The target is the ubiquinone biosynthesis protein COQ4 from Lacibacter.

Target sequence: MIQLLKKLRSNILVLLTHTVALPVLKIVRRKKKFPYSMEQLSALPFETVGNELWQLLNAHSIRLLPYYERHDIKHVVLDYPFTDEGEVSLQFFMLANGRVSFPVLATVIYGLVTMPEYYSSFRNAYQRGKEASDLSSLDWFAIMQQPLAEVRYQYSLAK

Starting binder: SELIERARRQLRELFREMDQLDEAESESEVSEEERILVFFLFFFMFFKLILLRIDIIIEEAEQ

Nothing here is measured: every structure and every effect on binding is a computed prediction.

The first mutant is Leu49Tyr, in the binder's second helix, where the leucine rests against target Tyr110. Given this edit, the model expects improved binding. The tyrosine keeps that contact and also reaches target Thr107, lying against it and forming a hydrogen bond. The gain probably comes from pairing a broad ring with a hydroxyl that can meet a polar partner. This mutant becomes the working design.

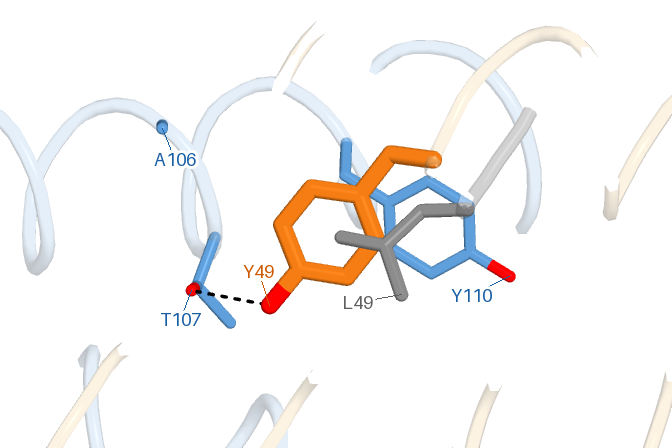
Leu49Tyr beside target Ala106, Thr107 and Tyr110, with the old side chain in gray, the new one in orange and target residues in blue. Dashes in these pictures mark polar contacts in a single prediction; the discussion ignores those that don't recur across predictions.

Glu17Ile changes a first-helix glutamate that lies against target Leu22 and Leu25. This edit is expected to lower affinity sharply. The model cannot place the mutant reliably, so there are no new contacts to read. Isoleucine might seem a natural neighbor for leucines, but its branch close to the backbone may fit worse than glutamate's flexible stem. Glu17 stays.

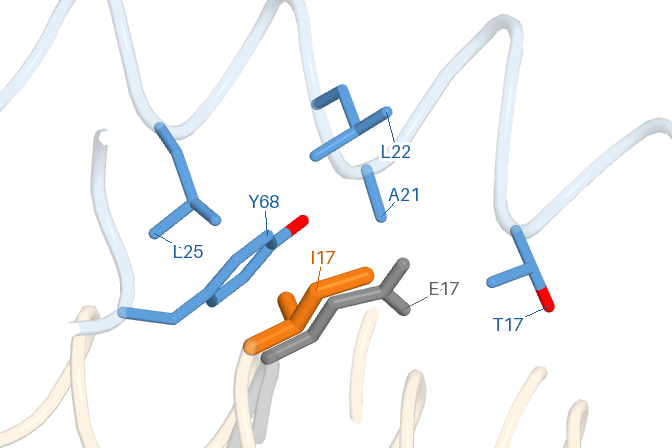
Glu17Ile with target Thr17, Ala21, Leu22, Leu25 and Tyr68.

Gln20Glu sits further along the first helix. The glutamine touches target Leu25, Arg29, Tyr67 and Tyr68, and hydrogen-bonds to the Tyr67 backbone. Following the edit, the target is predicted to be bound worse than by the working design. The glutamate gains a salt bridge to target Arg29 and hydrogen bonds to the target backbone from Glu69 to His71, but gives up Leu25 and the Tyr67 bond. Binder Glu23 also loses its salt bridge to target Arg70. The neutral amide, which can donate as well as accept hydrogen bonds, seems the better fit, and Gln20 is kept.

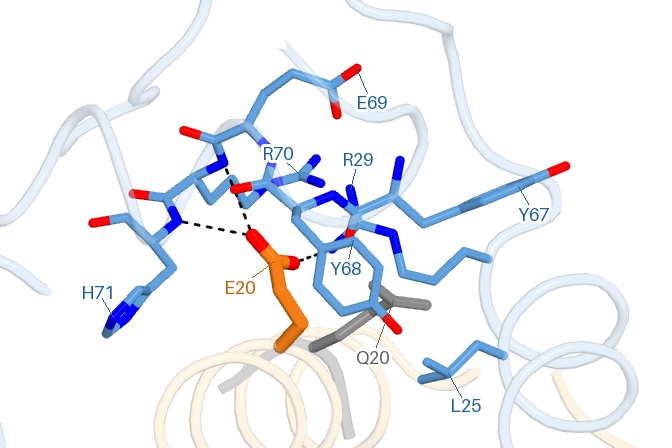
Gln20Glu among target Leu25, Arg29 and Tyr67 through His71.

Tyr49Met replaces the second-helix tyrosine that touches target Tyr110 and hydrogen-bonds to target Thr107. Predicted affinity after this edit stands below that of the working design. Methionine holds on to Tyr110 but, like the original leucine, misses Thr107. The pattern across these side chains suggests that reaching Thr107 is what sets tyrosine apart. Tyr49 remains.

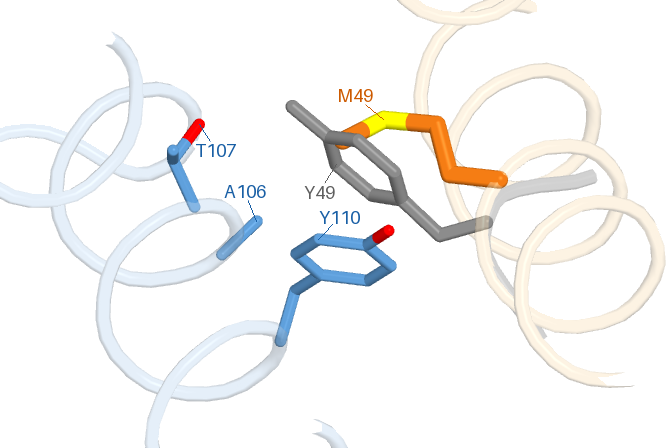
Tyr49Met next to target Ala106, Thr107 and Tyr110.

Gln20Pro returns to the glutamine that spans target Leu25, Arg29, Tyr67 and Tyr68. The edit is expected to weaken binding greatly. No dependable arrangement of the complex emerges. Like glutamate, proline lacks the side-chain amide, and it probably also distorts the first helix, since its backbone nitrogen cannot donate a hydrogen bond. The edit is dropped.

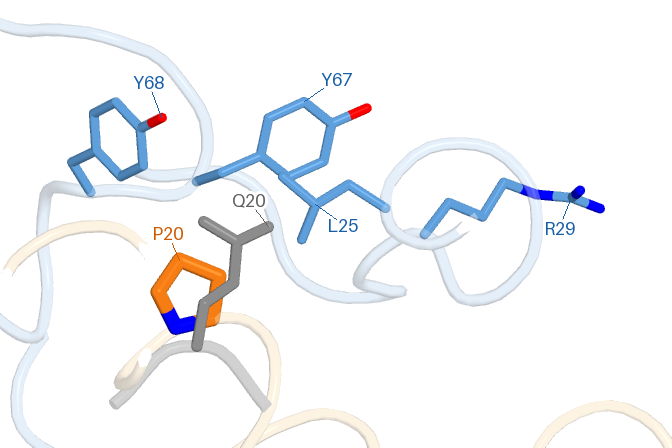
Gln20Pro with target Leu25, Arg29, Tyr67 and Tyr68.

Leu3Thr lies near the binder's N-terminus, where the leucine only grazes target Gln3, Lys6, Lys7 and Ser10. Given this edit, the model expects diminished binding. The threonine makes no lasting contact, and nearby binder Arg6 loses its hydrogen bonds to target Ser10 and Asn11. Threonine is less suited to a helix than leucine and may loosen this end, although those Arg6 bonds also vanish with distant edits and are weak evidence. Leu3 stays.

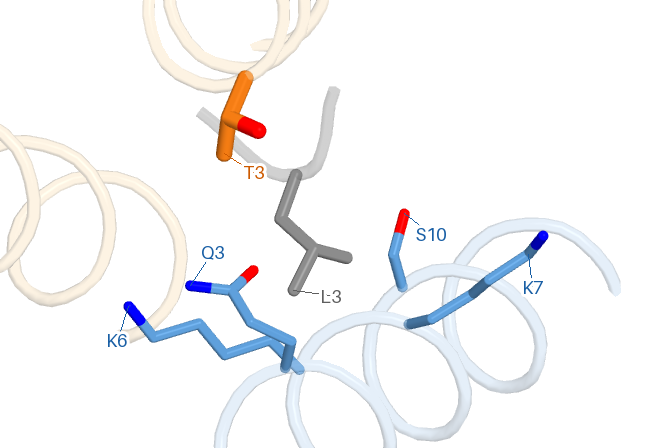
Leu3Thr near target Gln3, Lys6, Lys7 and Ser10.

Asp55Lys reverses the charge of a second-helix aspartate that forms a salt bridge with target Arg9. This edit is expected to lower affinity substantially. The lysine finds no stable partner on the target. The likely cost is the lost bridge, made worse by placing a positive charge near an arginine. The working design keeps Asp55.

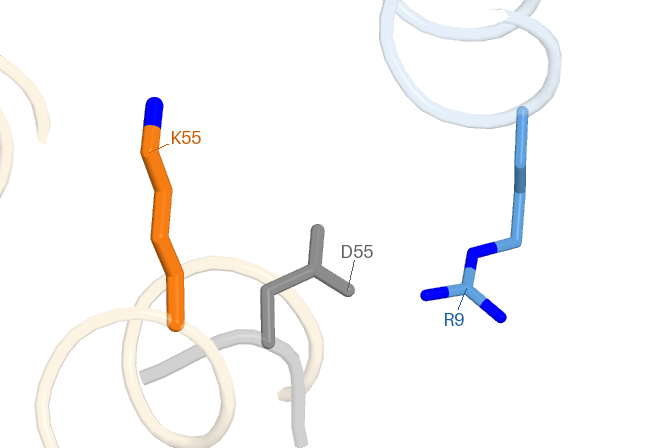
Asp55Lys and target Arg9.

Asp55Trp puts a large aromatic ring in place of the same partner of target Arg9. Following the edit, the target is predicted to be bound far worse than by the working design. The model settles on no trustworthy binding mode. Tryptophan can stack against arginine in principle, but this result and the lysine one together suggest that the site needs a small acid. Asp55 is again retained.

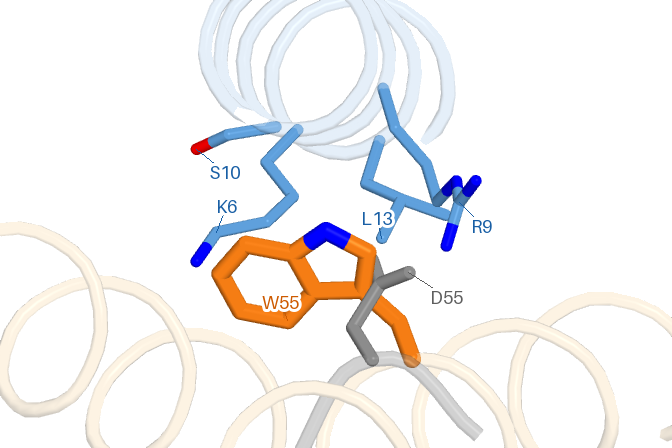
Asp55Trp with target Lys6, Arg9, Ser10 and Leu13.

Leu51Ala shortens a second-helix leucine that leans on target Arg9 and Leu13. Predicted affinity after this edit stands far below that of the working design. The alanine makes only glancing contact with either residue. Leucine probably fills the space against Leu13 and the hydrocarbon stem of Arg9, which a methyl group leaves largely empty. Leu51 is kept.

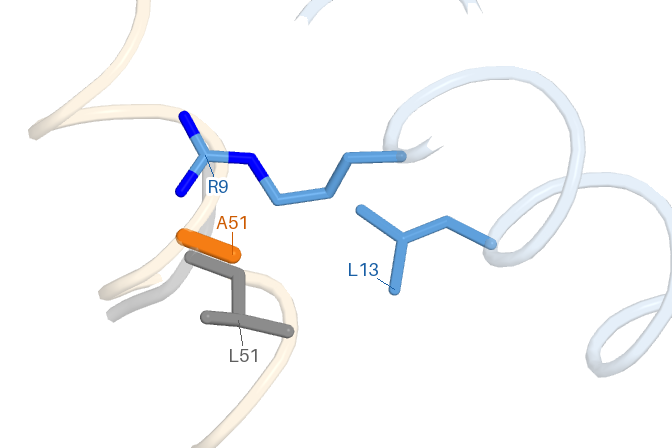
Leu51Ala facing target Arg9 and Leu13.

Gln10Leu alters a first-helix glutamine that brushes target Ser10, Leu13, Val14 and Thr17. The edit is expected to weaken binding severely. The mutant's position on the target becomes uncertain. Such light contacts do not explain so large an effect, though a polar side chain may suit the neighboring serine and threonine. Gln10 stays.

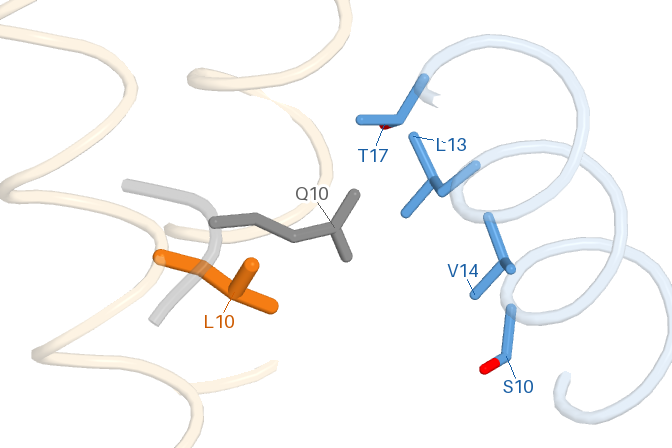
Gln10Leu alongside target Ser10, Leu13, Val14 and Thr17.

Leu11Ile swaps a first-helix leucine, in contact with target Tyr110, for its isomer. Given this edit, the model expects greatly diminished binding. It offers no convincing structure of the complex. Size and hydrophobicity are essentially unchanged, so shape is the likely cause: isoleucine branches nearer the backbone and may disturb the helix or its fit. The edit is not carried forward.

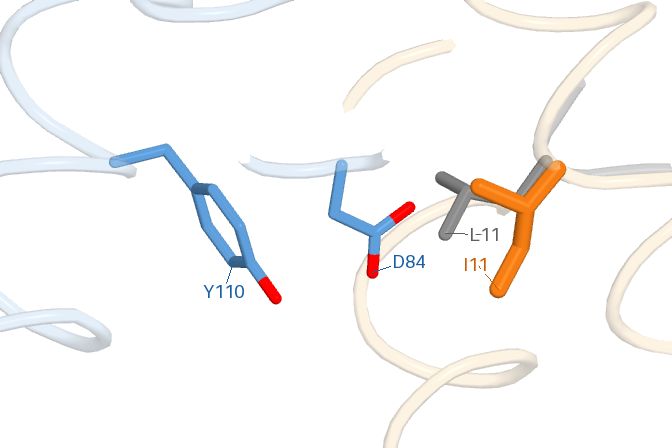
Leu11Ile with target Asp84 and Tyr110.

Arg16Tyr replaces a first-helix arginine that lies against target Tyr68 and His71 and forms a salt bridge with target Asp72. This edit is expected to raise affinity. The tyrosine touches the same residues, with a hydrogen bond to Asp72 in place of the bridge. Nearby, binder Arg12 gains a salt bridge to target Glu87 and binder Glu13 a hydrogen bond to target Tyr68, while binder Asp19 loses its hydrogen bond to target His71. A ring plausibly fits the aromatic neighbors better while its hydroxyl still satisfies the acid. Tyr16 joins Tyr49 in the working design.

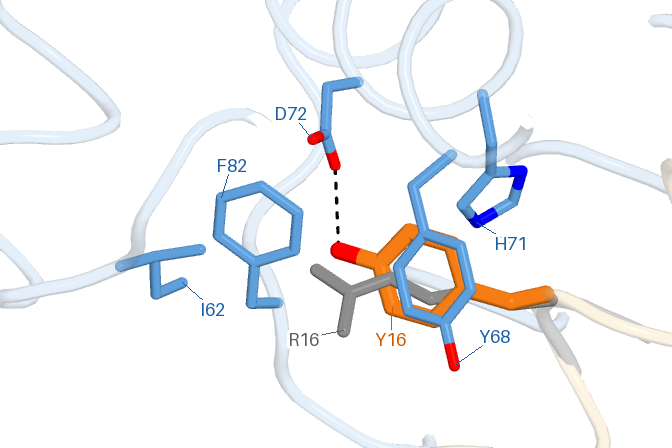
Arg16Tyr among target Ile62, Tyr68, His71, Asp72 and Phe82.

Glu29Asp shortens an acid in the loop between the binder's helices, where the glutamate has no consistent contact with the target. Following the edit, the target is predicted to be bound about as well as by the working design. The aspartate is equally uninvolved. Keeping the same charge away from the interface presumably changes little, and Glu29 is left in place.

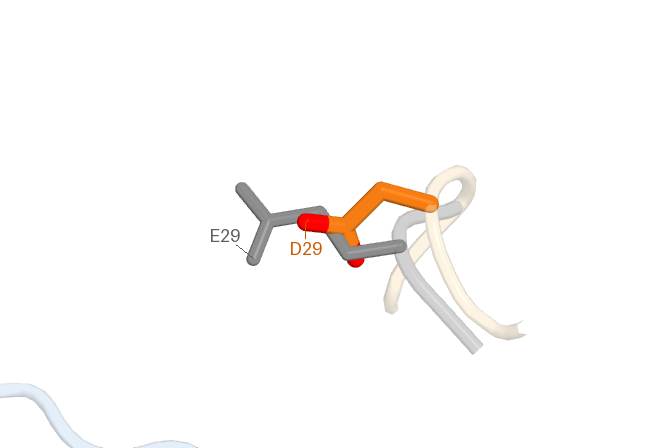
Glu29Asp, with no target residue close enough to draw.

Phe42Leu changes a second-helix phenylalanine that sits against target Phe102 and Ala106. Predicted affinity after this edit stands above that of the working design. The leucine keeps Phe102 and trades Ala106 for target Pro103, while binder Phe46, a turn away, gains contact with target Tyr110. The smaller side chain may let the helix settle more comfortably on this hydrophobic patch. Leu42 is carried forward with Tyr16 and Tyr49.

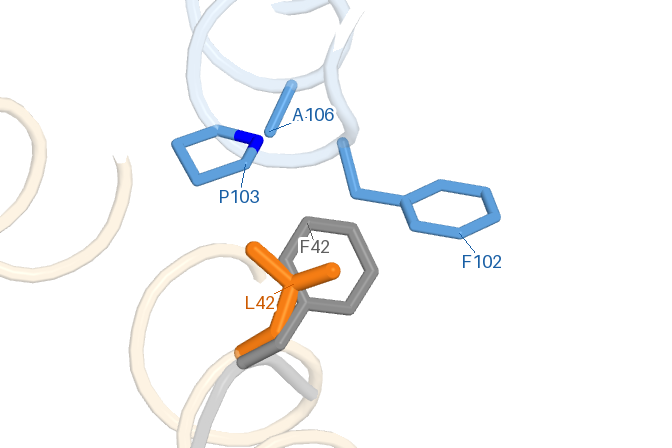
Phe42Leu beside target Phe102, Pro103 and Ala106.

Lys48Arg exchanges one base for another at a second-helix position that hydrogen-bonds to target Thr17. The edit is expected to weaken binding. The arginine keeps the hydrogen bond and adds close contact with Thr17, so the local picture does not explain the decline. Elsewhere, binder Glu13 lets go of target Tyr68 and binder Glu17 of target Leu22, hinting that the bulkier group displaces the first helix. Lys48 stays.

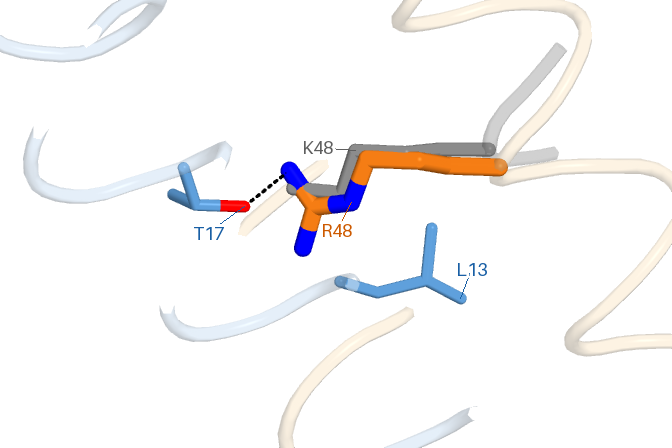
Lys48Arg with target Leu13 and Thr17.

Arg53Met removes the charge from a second-helix arginine that forms salt bridges with target Asp84 and Glu117 and lies along target Tyr110 and Thr114. Given this edit, the model expects much diminished binding. The methionine touches target Tyr110 and Val113, the bridges are gone, and the binder shifts on the target. The arginine's charge probably anchors the helix in a way that hydrophobic contact cannot replace. Arg53 is retained.

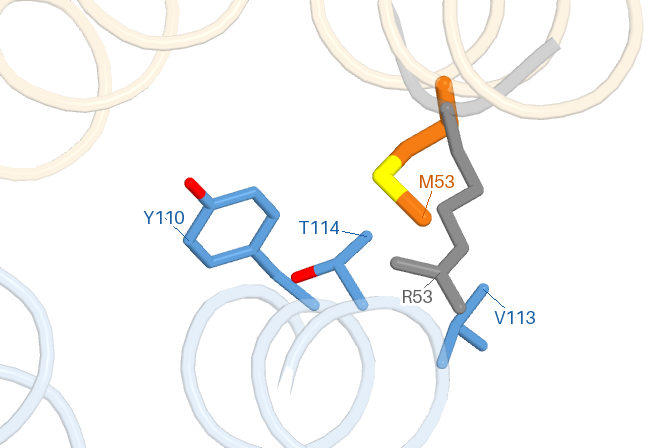
Arg53Met with target Tyr110, Val113 and Thr114, the old binder overlaid on the new pose.

Phe43Met edits a second-helix phenylalanine that does not regularly meet the target. This edit is expected to leave affinity essentially intact. The methionine does not engage the target either, which likely explains why the exchange matters so little. The working design keeps Phe43.

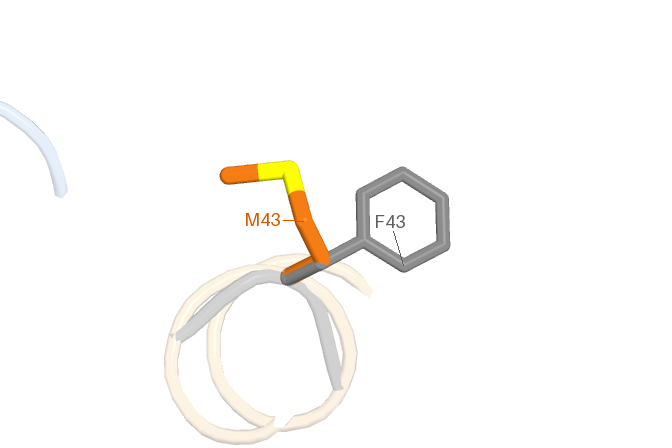
Phe43Met, with no target residue near enough to show.

The best design overall carries Arg16Tyr, Phe42Leu and Leu49Tyr. It is predicted to bind far better than the starting binder, and its interface is modelled with confidence.

Final binder: SELIERARRQLRELFYEMDQLDEAESESEVSEEERILVFFLLFFMFFKYILLRIDIIIEEAEQ

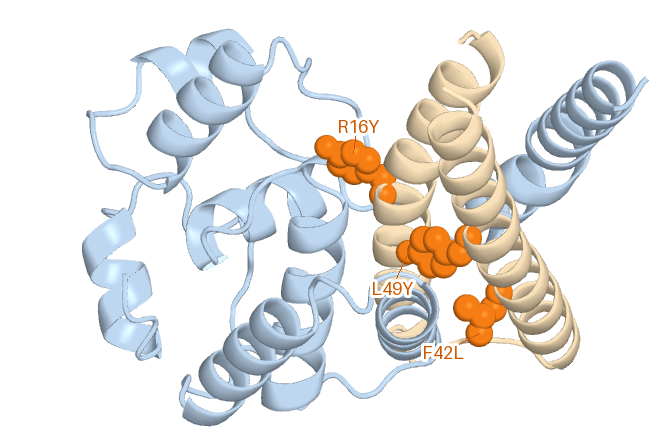
The final complex, with the target in pale blue, the binder in pale orange and the side chains that differ from the start as orange spheres.

For this target, the predictions favor tyrosine where a ring and a hydroxyl can both find partners: at binder position 16, against target Tyr68, His71 and Asp72, and at binder position 49, against target Thr107 and Tyr110. They favor leucine at binder position 42, on target Phe102 and Pro103, and at 51, beside target Arg9. Complementary charges appear to anchor the second helix, with binder Arg53 meeting target Asp84 and Glu117 and binder Asp55 meeting target Arg9. The binder also does best in the model with a neutral glutamine at 20, for target Arg29 and the Tyr67 backbone, and lysine at 48, for target Thr17.

The predictions argue against removing either charged anchor, trimming binder Leu51 to alanine, or putting proline or glutamate at binder position 20. They also disfavor side chains that branch near the backbone at binder positions 3, 11 and 17, and leucine in place of binder Gln10, so light contact with the target does not make a position safe to change. Only binder positions 29 and 43, which lie clear of the target, take a conservative substitution with little predicted effect.